User: The target is the BclA C-terminal domain-containing protein from Bacillus.

Target sequence: MNYQNDNNSKIHKPCTCPSPTSNSLNVVQTTPTIVSVNSAIPLDTVVNSNGTAISFTPPTTVLLEGGRTYLAIYEVQVIIQPGGNSAGITMYLNNNPIIGSGTSLGYTAGFTSVSAPAIFTTPSGITSTLTVNVGPYSNTLNTLGLTLAVVALT

Starting minibinder: SKEAEKELKEIIDNVSIYTDLLENQDLSKREIKQLKALFKNLVKMFGETADENSKGYIKIFKKKSKEFKKAYKKAMKKVQ

Modelled complex:
């Protein structure tokens, strides 16, 4: 676990490969909320936070240090109206949808859970914003228990 | 206003959706309680939006809320 006292230079030289960082955040929605299309789902509770690269700004926004690659995963329950309404949930980086992070549902009865991951790199030199939004192609949704986890990979 | 009437109608429609779920689905105890939490939010939103010119919508909302409460009690009794 701690190898810094060894004198064998060849075996103990630092690895130049990226390793998992100590930067992570898990933030959740504990209050069910009705969310309009193109709006971010409110988050109200930081469950876990490590490091300084990732922080939460109420009521909706994760702040991300620039020039890093992140993995983000969300899961949320929604209630979709019978009769063919669409449900869409997407992660947004700097108010732009992250390609591949969207879920889209046709009609389902009752409570439906949706989740998606994203891996993305933040622009250098600026702080980025991350939100989980209803939309862009969705009706208003009843949202329950959004869980968002973010880890810096670099 | 026209936007207020649209919002009141959407609130009423959501109460009907929750009632239909309670009546027509086999919901867990947790899911039933979550619908009650959502319903409480709708009651608050309705009260914040409705005014003296919303009399018709108030009547409909009271009727739909009564139907929800009846369905909620029946569903909770079934899963206790």
């Amino acid at each position: 676990m701690n190898y810094q006292n060894d004198n064998n230079s060849k075996i103990h030289k630092p690895c130049t490969c990226p390793s998992p960082t100590s930067n992570s955040l898990n933030v959740v929605q504990t209050t069910p909320t009705i969310v309009s299309v193109n709006s971010a789902i409110p988050l109200d509770t930081v469950v876990n936070s490590n490091g300084t690269a990732i922080s939460f700004t109420p009521p909706t926004t994760v702040l991300l240090e620039g020039g890093r690659t992140y993995l983000a995963i969300y899961e949320v329950q929604v209630i979709i109206q019978p009769g063919g309404n669409s449900a869409g949930i997407t992660m947004y980086l700097n108010n732009n949808p992250i390609i591949g992070s969207g879920t889209s549902l046709g009609y389902t009865a009752g409570f439906t859970s949706v989740s998606a991951p994203a891996i993305f790199t933040t622009p250098s030199g600026i702080t980025s914003t991350l939100t989980v939004n209803v939309g862009p192609y969705s009706n208003t949704l009843n949202t329950l228990g959004l869980t968002l986890a973010v880890v810096a990979l670099t | 206003s026209k936007e207020a009437e649209k919002e009141l109608k959407e609130i009423i429609d959501n109460v009907s959706i929750y009632t239909d779920l309670l009546e027509n689905q086999d919901l867990s105890k947790r899911e039933i309680k979550q619908l009650k939490a959502l319903f409480k939010n709708l009651v608050k939103m309705f009260g914040e939006t409705a005014d003296e010119n919303s009399k018709g919508y108030i009547k409909i909302f009271k009727k739909k809320s009564k139907e929800f409460k009846k369905a909620y009690k029946k569903a909770m009794k079934k899963v206790q």

Reply: All structures and outcomes here are computed from models of the binding interface, not measured.

User: Could methionine in place of Ile17, with glutamine in place of Glu31, cost the binder some of its grip?

Reply: No, the predicted grip tightens, making this the running best. On the binder's first helix, Ile17 meets target Gln81, while flexible methionine also reaches target Ile79 and Pro82. On the second helix, Gln31 rests on target Phe111 as glutamate does, without the charge. Binder Asn41 shifts its hydrogen bond from the backbone of target Pro32 to that of Ile34. Either change could explain the gain.

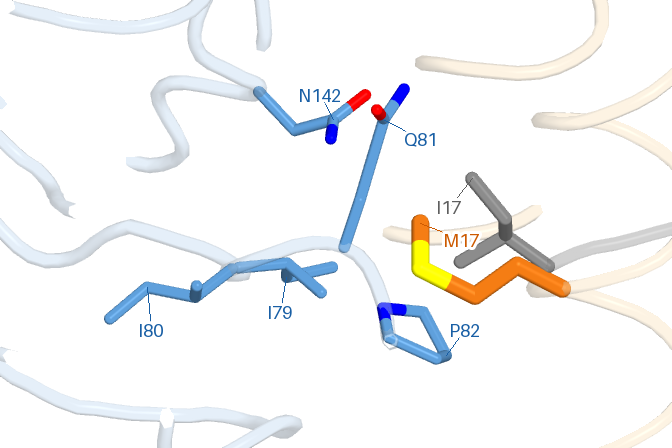
Methionine (orange) in place of Ile17 (gray), with target residues including Ile79, Gln81 and Pro82 in blue. Only one of the repeated predictions is pictured each time, with dashes for its possible hydrogen bonds; some don't hold up in repeat predictions, and the text doesn't count them.

User: Up, down or flat: how does binding move with tryptophan in place of Leu27 and phenylalanine in place of Ala37?

Reply: Far down, by prediction. Binder Leu27, in a loop, grazes target Phe111, and Ala37 sits against target Pro32. The variant has no reliable placement, perhaps because one of the rings lacks room.

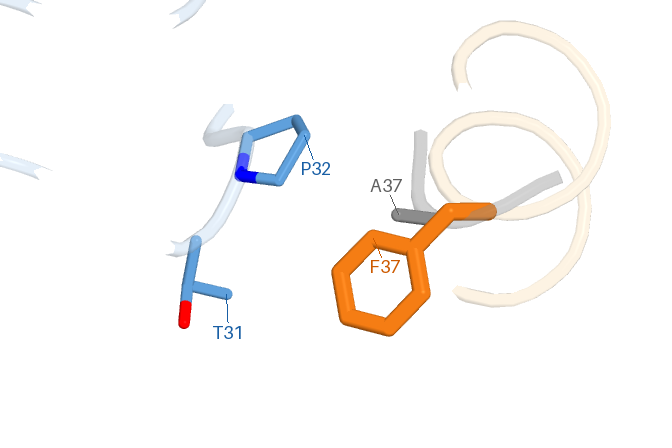
Phenylalanine in place of Ala37, with target Thr31 and Pro32.

User: What consequence do histidine in place of Met17 and methionine in place of Gln31 have?

Reply: Predicted binding becomes much weaker. The original side chains cover the target's Ile79, Gln81, Pro82 and Phe111. Where their replacements lie is uncertain, so the contacts do not explain the loss.

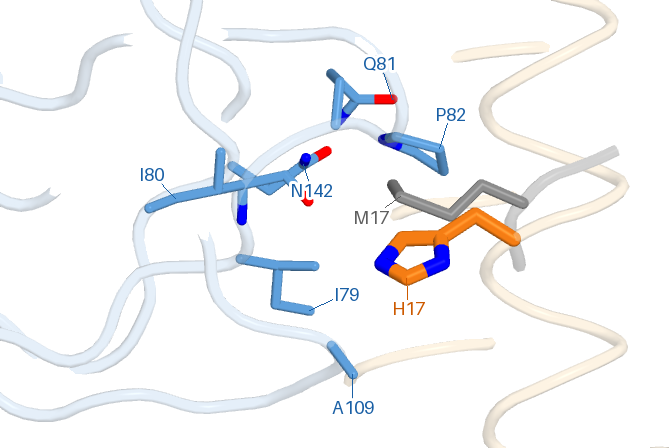
Histidine in place of Met17, with target Ile79, Gln81 and Pro82.

User: Could valine in place of Met17 and methionine in place of Gln34 cost some grip?

Reply: Yes, the modelled grip loosens greatly, and no dependable complex emerges. Short, branched valine may lack methionine's reach, or binder Gln34 may be missed where it lies against target Pro32 and Leu144.

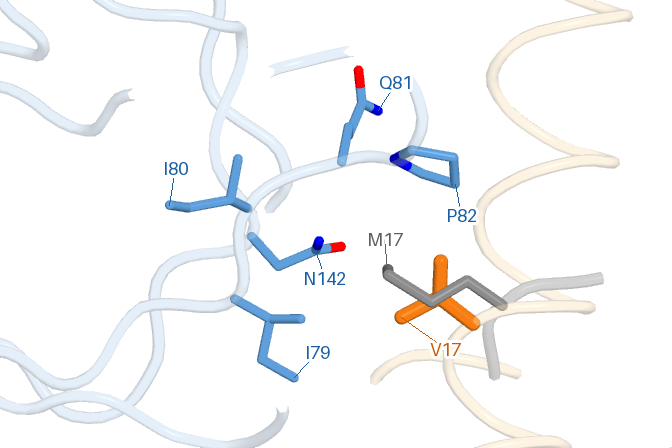
Valine in place of Met17, with target Ile79, Gln81 and Pro82.

User: Is binding up, down or flat with asparagine in place of Leu38 and tyrosine in place of Asn41?

Reply: Sharply down in the prediction, with the binder's position unresolved. Its Leu38 nestles among target Pro32, Thr33, Asn142 and Leu144, and its Asn41 bonds to the backbone of target Ile34. Polar asparagine may suit that partly greasy site poorly, and tyrosine may be too long to keep the bond.

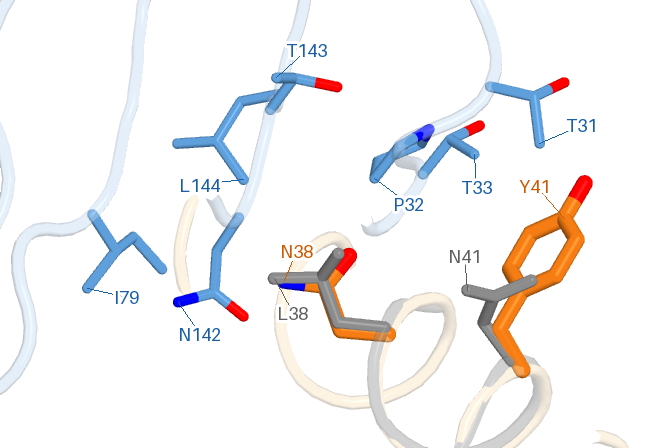
Asparagine in place of Leu38 and tyrosine in place of Asn41, overlaid on the earlier pose, with target Pro32, Thr33 and Leu144.

User: What does phenylalanine in place of Leu35 do to binding?

Reply: Binding is expected to become much weaker. Leu35, on the binder's second helix, presses against target Phe111, and this change alone leaves no convincing fit. Both side chains are hydrophobic, so size or shape is the likely problem.

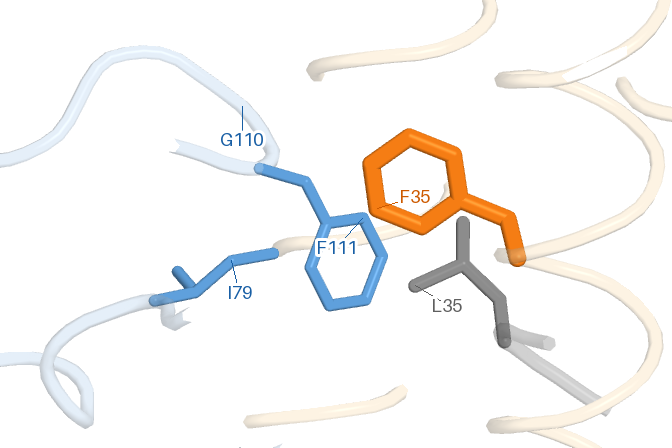
Phenylalanine in place of Leu35, with target Ile79, Gly110 and Phe111.

User: Could tryptophan in place of Met17, together with methionine in place of Gln34, loosen the grip?

Reply: Yes, the computed grip loosens severely. The binder's contacts from Met17 around target Gln81, and from Gln34 to target Pro32 and Leu144, give way to an uncertain arrangement. Methionine at 34 is again involved, but its effect is not isolated.

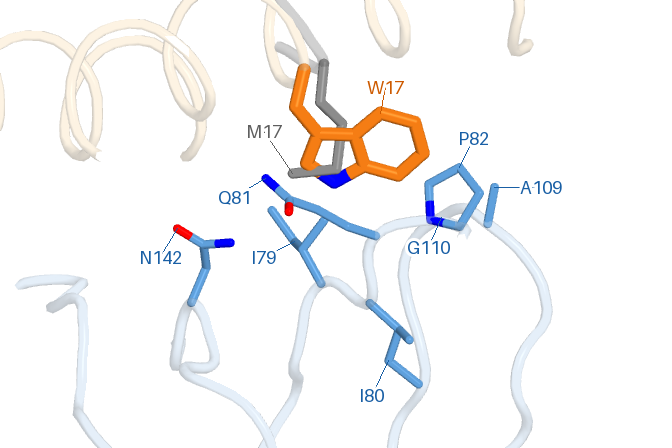
Tryptophan in place of Met17, with target Ile79, Gln81 and Gly110.

User: Up, down or flat for alanine in place of Gln31?

Reply: Far down, the model predicts. Binder Gln31 lies against target Phe111, whereas the alanine variant finds no clear seat. A methyl group is probably too short to cover that ring as glutamine or glutamate does.

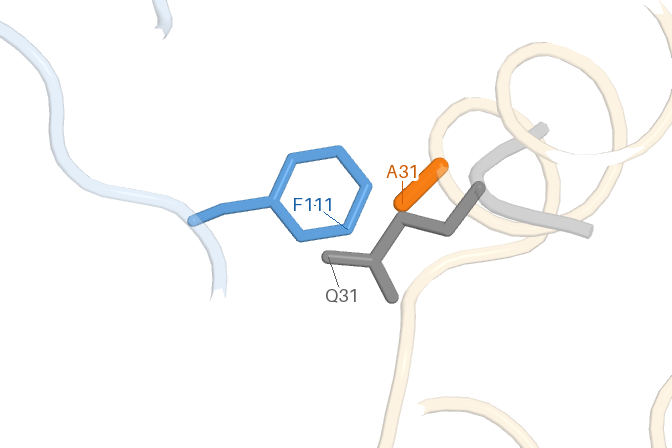
Alanine in place of Gln31, with target Phe111.

User: What follows from tyrosine in place of Leu38 and tryptophan in place of Met45?

Reply: Predicted binding becomes far weaker. On the binder's second helix, Leu38 fits against target Pro32 and Leu144, and Met45 against target Ile34. The variant cannot be placed reliably; either bulky ring might crowd this face.

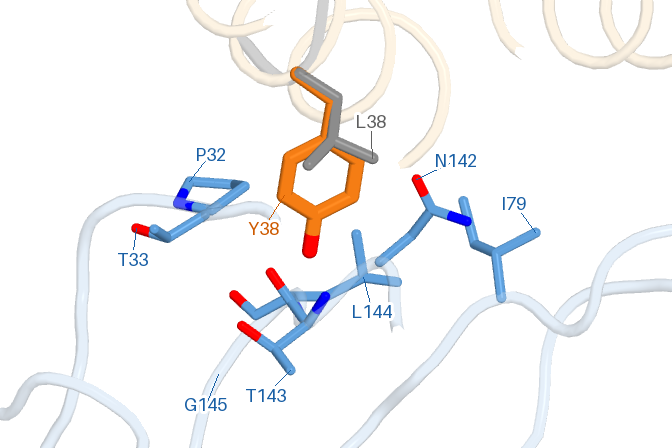
Tyrosine in place of Leu38, overlaid on the earlier pose, with target Pro32, Asn142 and Leu144.

User: Could leucine in place of Glu7 and tyrosine in place of Met17 cost the binder some grip?

Reply: No, the predicted grip tightens, and both changes join the running best. Tyr17 keeps methionine's contacts with target Ile79, Gln81 and Pro82 and adds hydrogen bonds to the target backbone at Ile80 and Gly110. Its ring offers packing surface while its hydroxyl can both donate and accept a bond. Binder Leu7 brushes target Ile34, where Glu7 has no lasting contact, and binder Glu10 gains a bond to target Thr140. Tyrosine looks the likelier contributor, though this step does not separate the two.

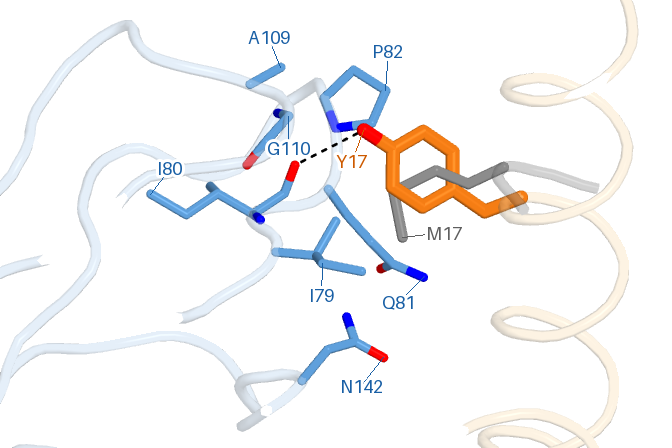
Tyrosine in place of Met17, with target Ile79, Ile80, Gln81, Pro82 and Gly110.

User: Does binding go up, go down or stay flat with histidine in place of Asn14 and tryptophan in place of Gln31?

Reply: It goes steeply down in the model. Binder Asn14, on the first helix, hydrogen-bonds to target Gln81 and Asn142, and Gln31 meets target Phe111. Larger rings might disturb either site, but the variant's orientation is too doubtful to tell.

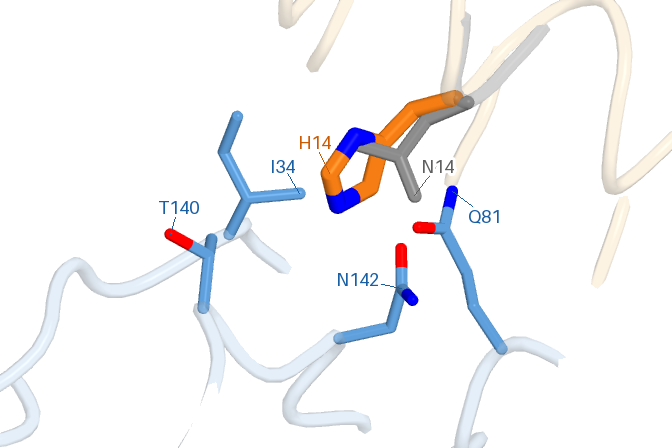
Histidine in place of Asn14, overlaid on the earlier pose, with target Gln81 and Asn142.

User: What consequence do aspartate in place of Asn14 and lysine in place of Glu67 have?

Reply: Computed binding becomes much weaker. Asp14 only skims target Gln81 and Asn142, plausibly because it lacks asparagine's hydrogen-bond donor. Binder Glu10 also loses its bond to target Thr140, and Tyr18 its packing against target Asn142. Position 67, on the binder's third helix, makes no regular contact either way, which points toward aspartate without proving it.

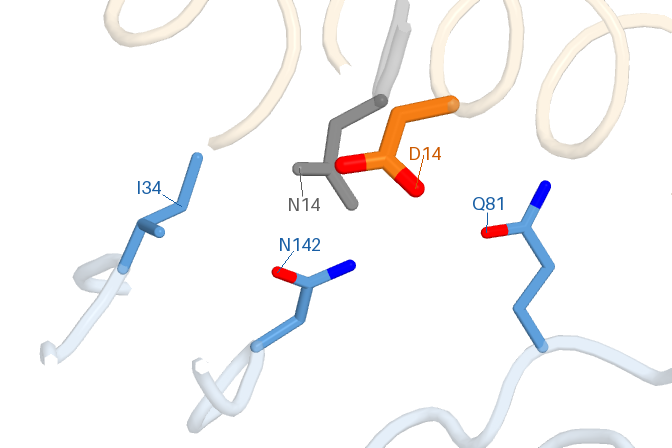
Aspartate in place of Asn14, with target Ile34, Gln81 and Asn142.

User: Could leucine in place of Ile11 weaken the hold?

Reply: No, the predicted hold tightens, and this becomes the running best. On the binder's first helix, Ile11 hardly reaches target Ile34, while leucine settles against it. Binder Asn41 also gains contact with target Thr33. Moving the branch farther from the backbone seems to improve the fit without adding bulk.

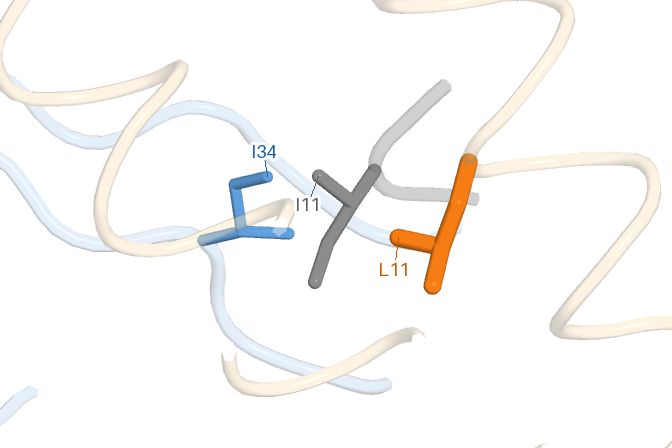
Leucine in place of Ile11, with target Ile34.

User: Up, down or flat with lysine in place of Leu21?

Reply: Far down, by prediction, with no trustworthy bound arrangement. Binder Leu21 only lightly contacts target Ile79 and Phe111, but a charge beside those hydrophobic residues is probably costly.

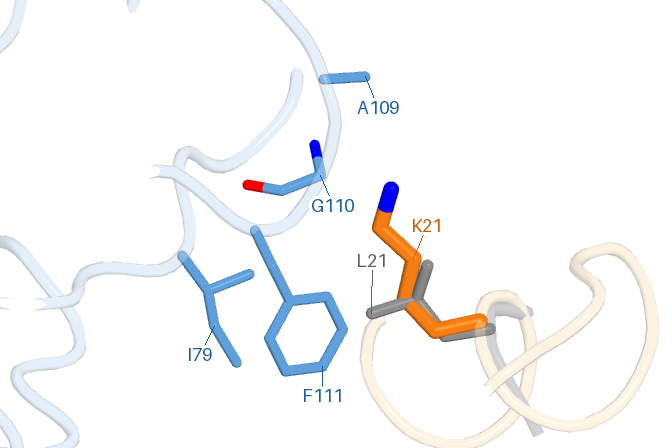
Lysine in place of Leu21, with target Ile79 and Phe111.

User: What happens to binding with leucine in place of Asn14 and phenylalanine in place of Leu42?

Reply: Modelled binding becomes much weaker, and the complex is poorly defined. Leucine cannot reproduce Asn14's bonds to target Gln81 and Asn142, and phenylalanine may overfill the space where binder Leu42 meets target Ile34. Either could be responsible.

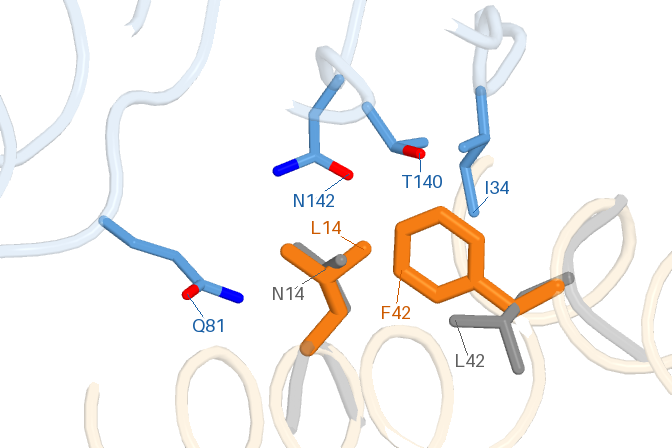
Leucine in place of Asn14 and phenylalanine in place of Leu42, overlaid on the earlier pose, with target Ile34, Gln81 and Asn142.

User: Could glutamate in place of Leu21 and methionine in place of Asn41 cost some grip?

Reply: Yes, the expected grip loosens greatly, leaving no settled placement. Glutamate would again bring charge near target Ile79 and Phe111, while methionine gives up the amide that bonds to the backbone of target Ile34. Both are plausible causes.

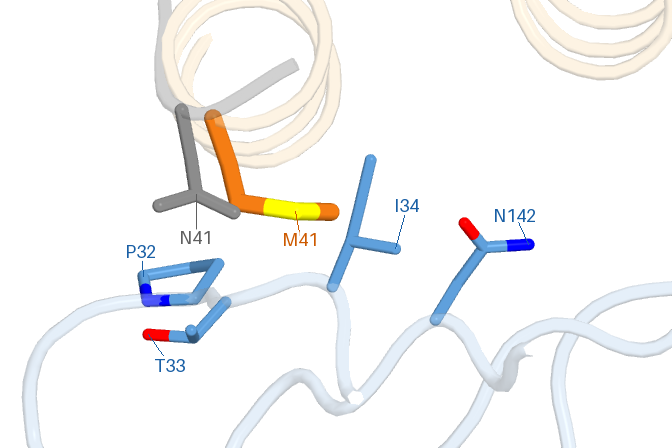
Methionine in place of Asn41, overlaid on the earlier pose, with target Pro32, Thr33 and Ile34.

User: Up, down or flat for isoleucine in place of Asn14 and phenylalanine in place of Tyr18?

Reply: About flat in the prediction, so the running best keeps Asn14 and Tyr18. Their hydrogen bonds to target Gln81 and Asn142 disappear, as does binder Tyr17's to target Ile80. Ile14 grazes target Gln81, Thr140 and Asn142, while Phe18 stays against target Asn142 and adds Ile79. Nonpolar contact may offset the lost bonds.

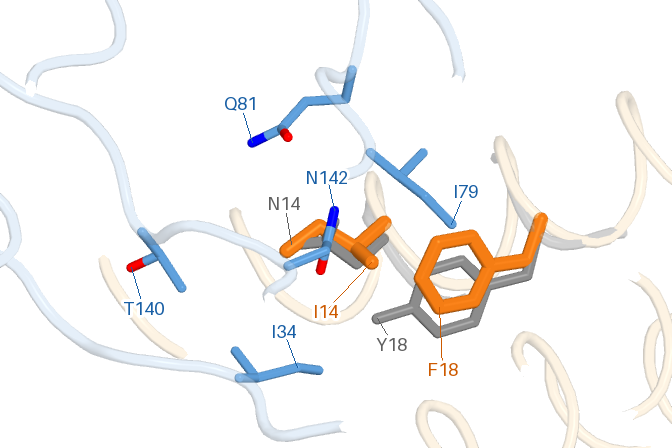
Isoleucine in place of Asn14 and phenylalanine in place of Tyr18, with target Ile79, Gln81 and Asn142.

User: What is the effect of glutamate in place of Leu7 and glycine in place of Tyr17?

Reply: Predicted binding becomes far weaker. Glycine keeps only faint contact with target Gln81 and Pro82, losing tyrosine's packing and backbone bonds, and may also destabilize the helix. Glu7 loses leucine's light touch on target Ser36 and Thr140. New contacts from binder Tyr18, Leu27 and Leu35 evidently do not compensate.

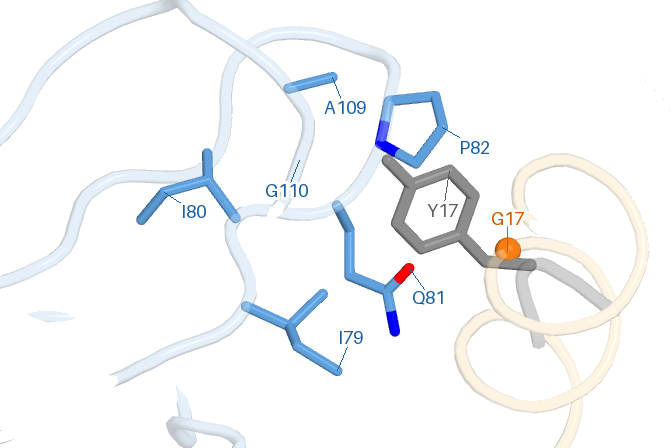
Glycine in place of Tyr17, with target Ile80, Gln81, Pro82 and Gly110.

User: Could asparagine in place of Tyr17 and alanine in place of Leu38 loosen the grip?

Reply: Yes, the modelled grip loosens drastically, and the binder sits differently. Asn17 bonds to target Asn95 and Ala38 meets target Ile126, replacing the contacts around target Gln81 and Pro32. Shrinking both side chains probably leaves too little to hold the original site.

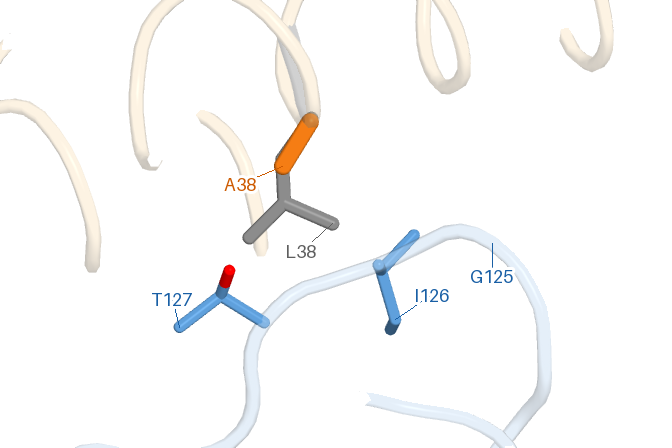
Alanine in place of Leu38, with the old binder overlaid on the new pose beside target Gly125, Ile126 and Thr127.

User: Which design is best overall?

Reply: The best carries leucine in place of Glu7, leucine in place of Ile11, tyrosine in place of Ile17 and glutamine in place of Glu31. It is predicted to bind far better than the start, with a confidently modelled interface.

Its sequence: SKEAEKLLKELIDNVSYYTDLLENQDLSKRQIKQLKALFKNLVKMFGETADENSKGYIKIFKKKSKEFKKAYKKAMKKVQ

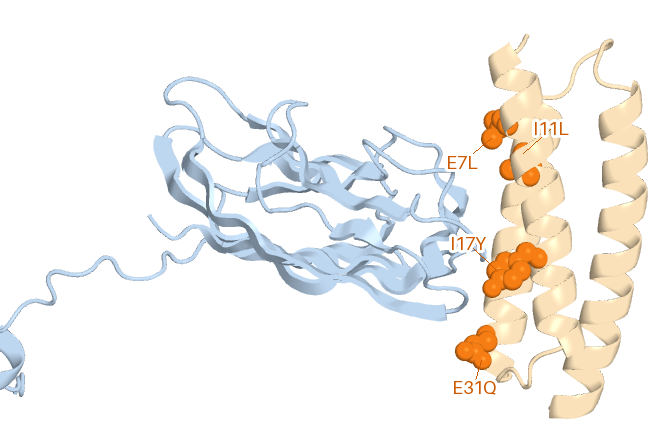
The final complex, with the target pale blue, the binder pale orange and side chains that differ from the start as orange spheres.

User: What does this target want from a binder?

Reply: On the binder's first helix, the predictions favor tyrosine at 17, lying across target Ile79, Gln81 and Pro82 and bonding to the nearby loop backbones, and leucine at 11 against target Ile34. Binder Glu10, Asn14 and Tyr18 supply hydrogen bonds around target Thr140, Gln81 and Asn142, although isoleucine at 14 paired with phenylalanine at 18 does about as well.

On the second helix, they favor Gln31 and Leu35 against target Phe111; Gln34, Ala37 and Leu38 over the target's Pro32 and Leu144 patch; and Leu42 and Met45 against target Ile34, whose backbone bonds to the amide of binder Asn41.

They argue most directly against lysine at 21, alanine at 31 and phenylalanine at 35, each tried alone. Paired changes also caution against aspartate at 14, small residues at 17 and added aromatic bulk along the second helix, where compact or flexible nonpolar side chains and neutral amides are predicted to fit best.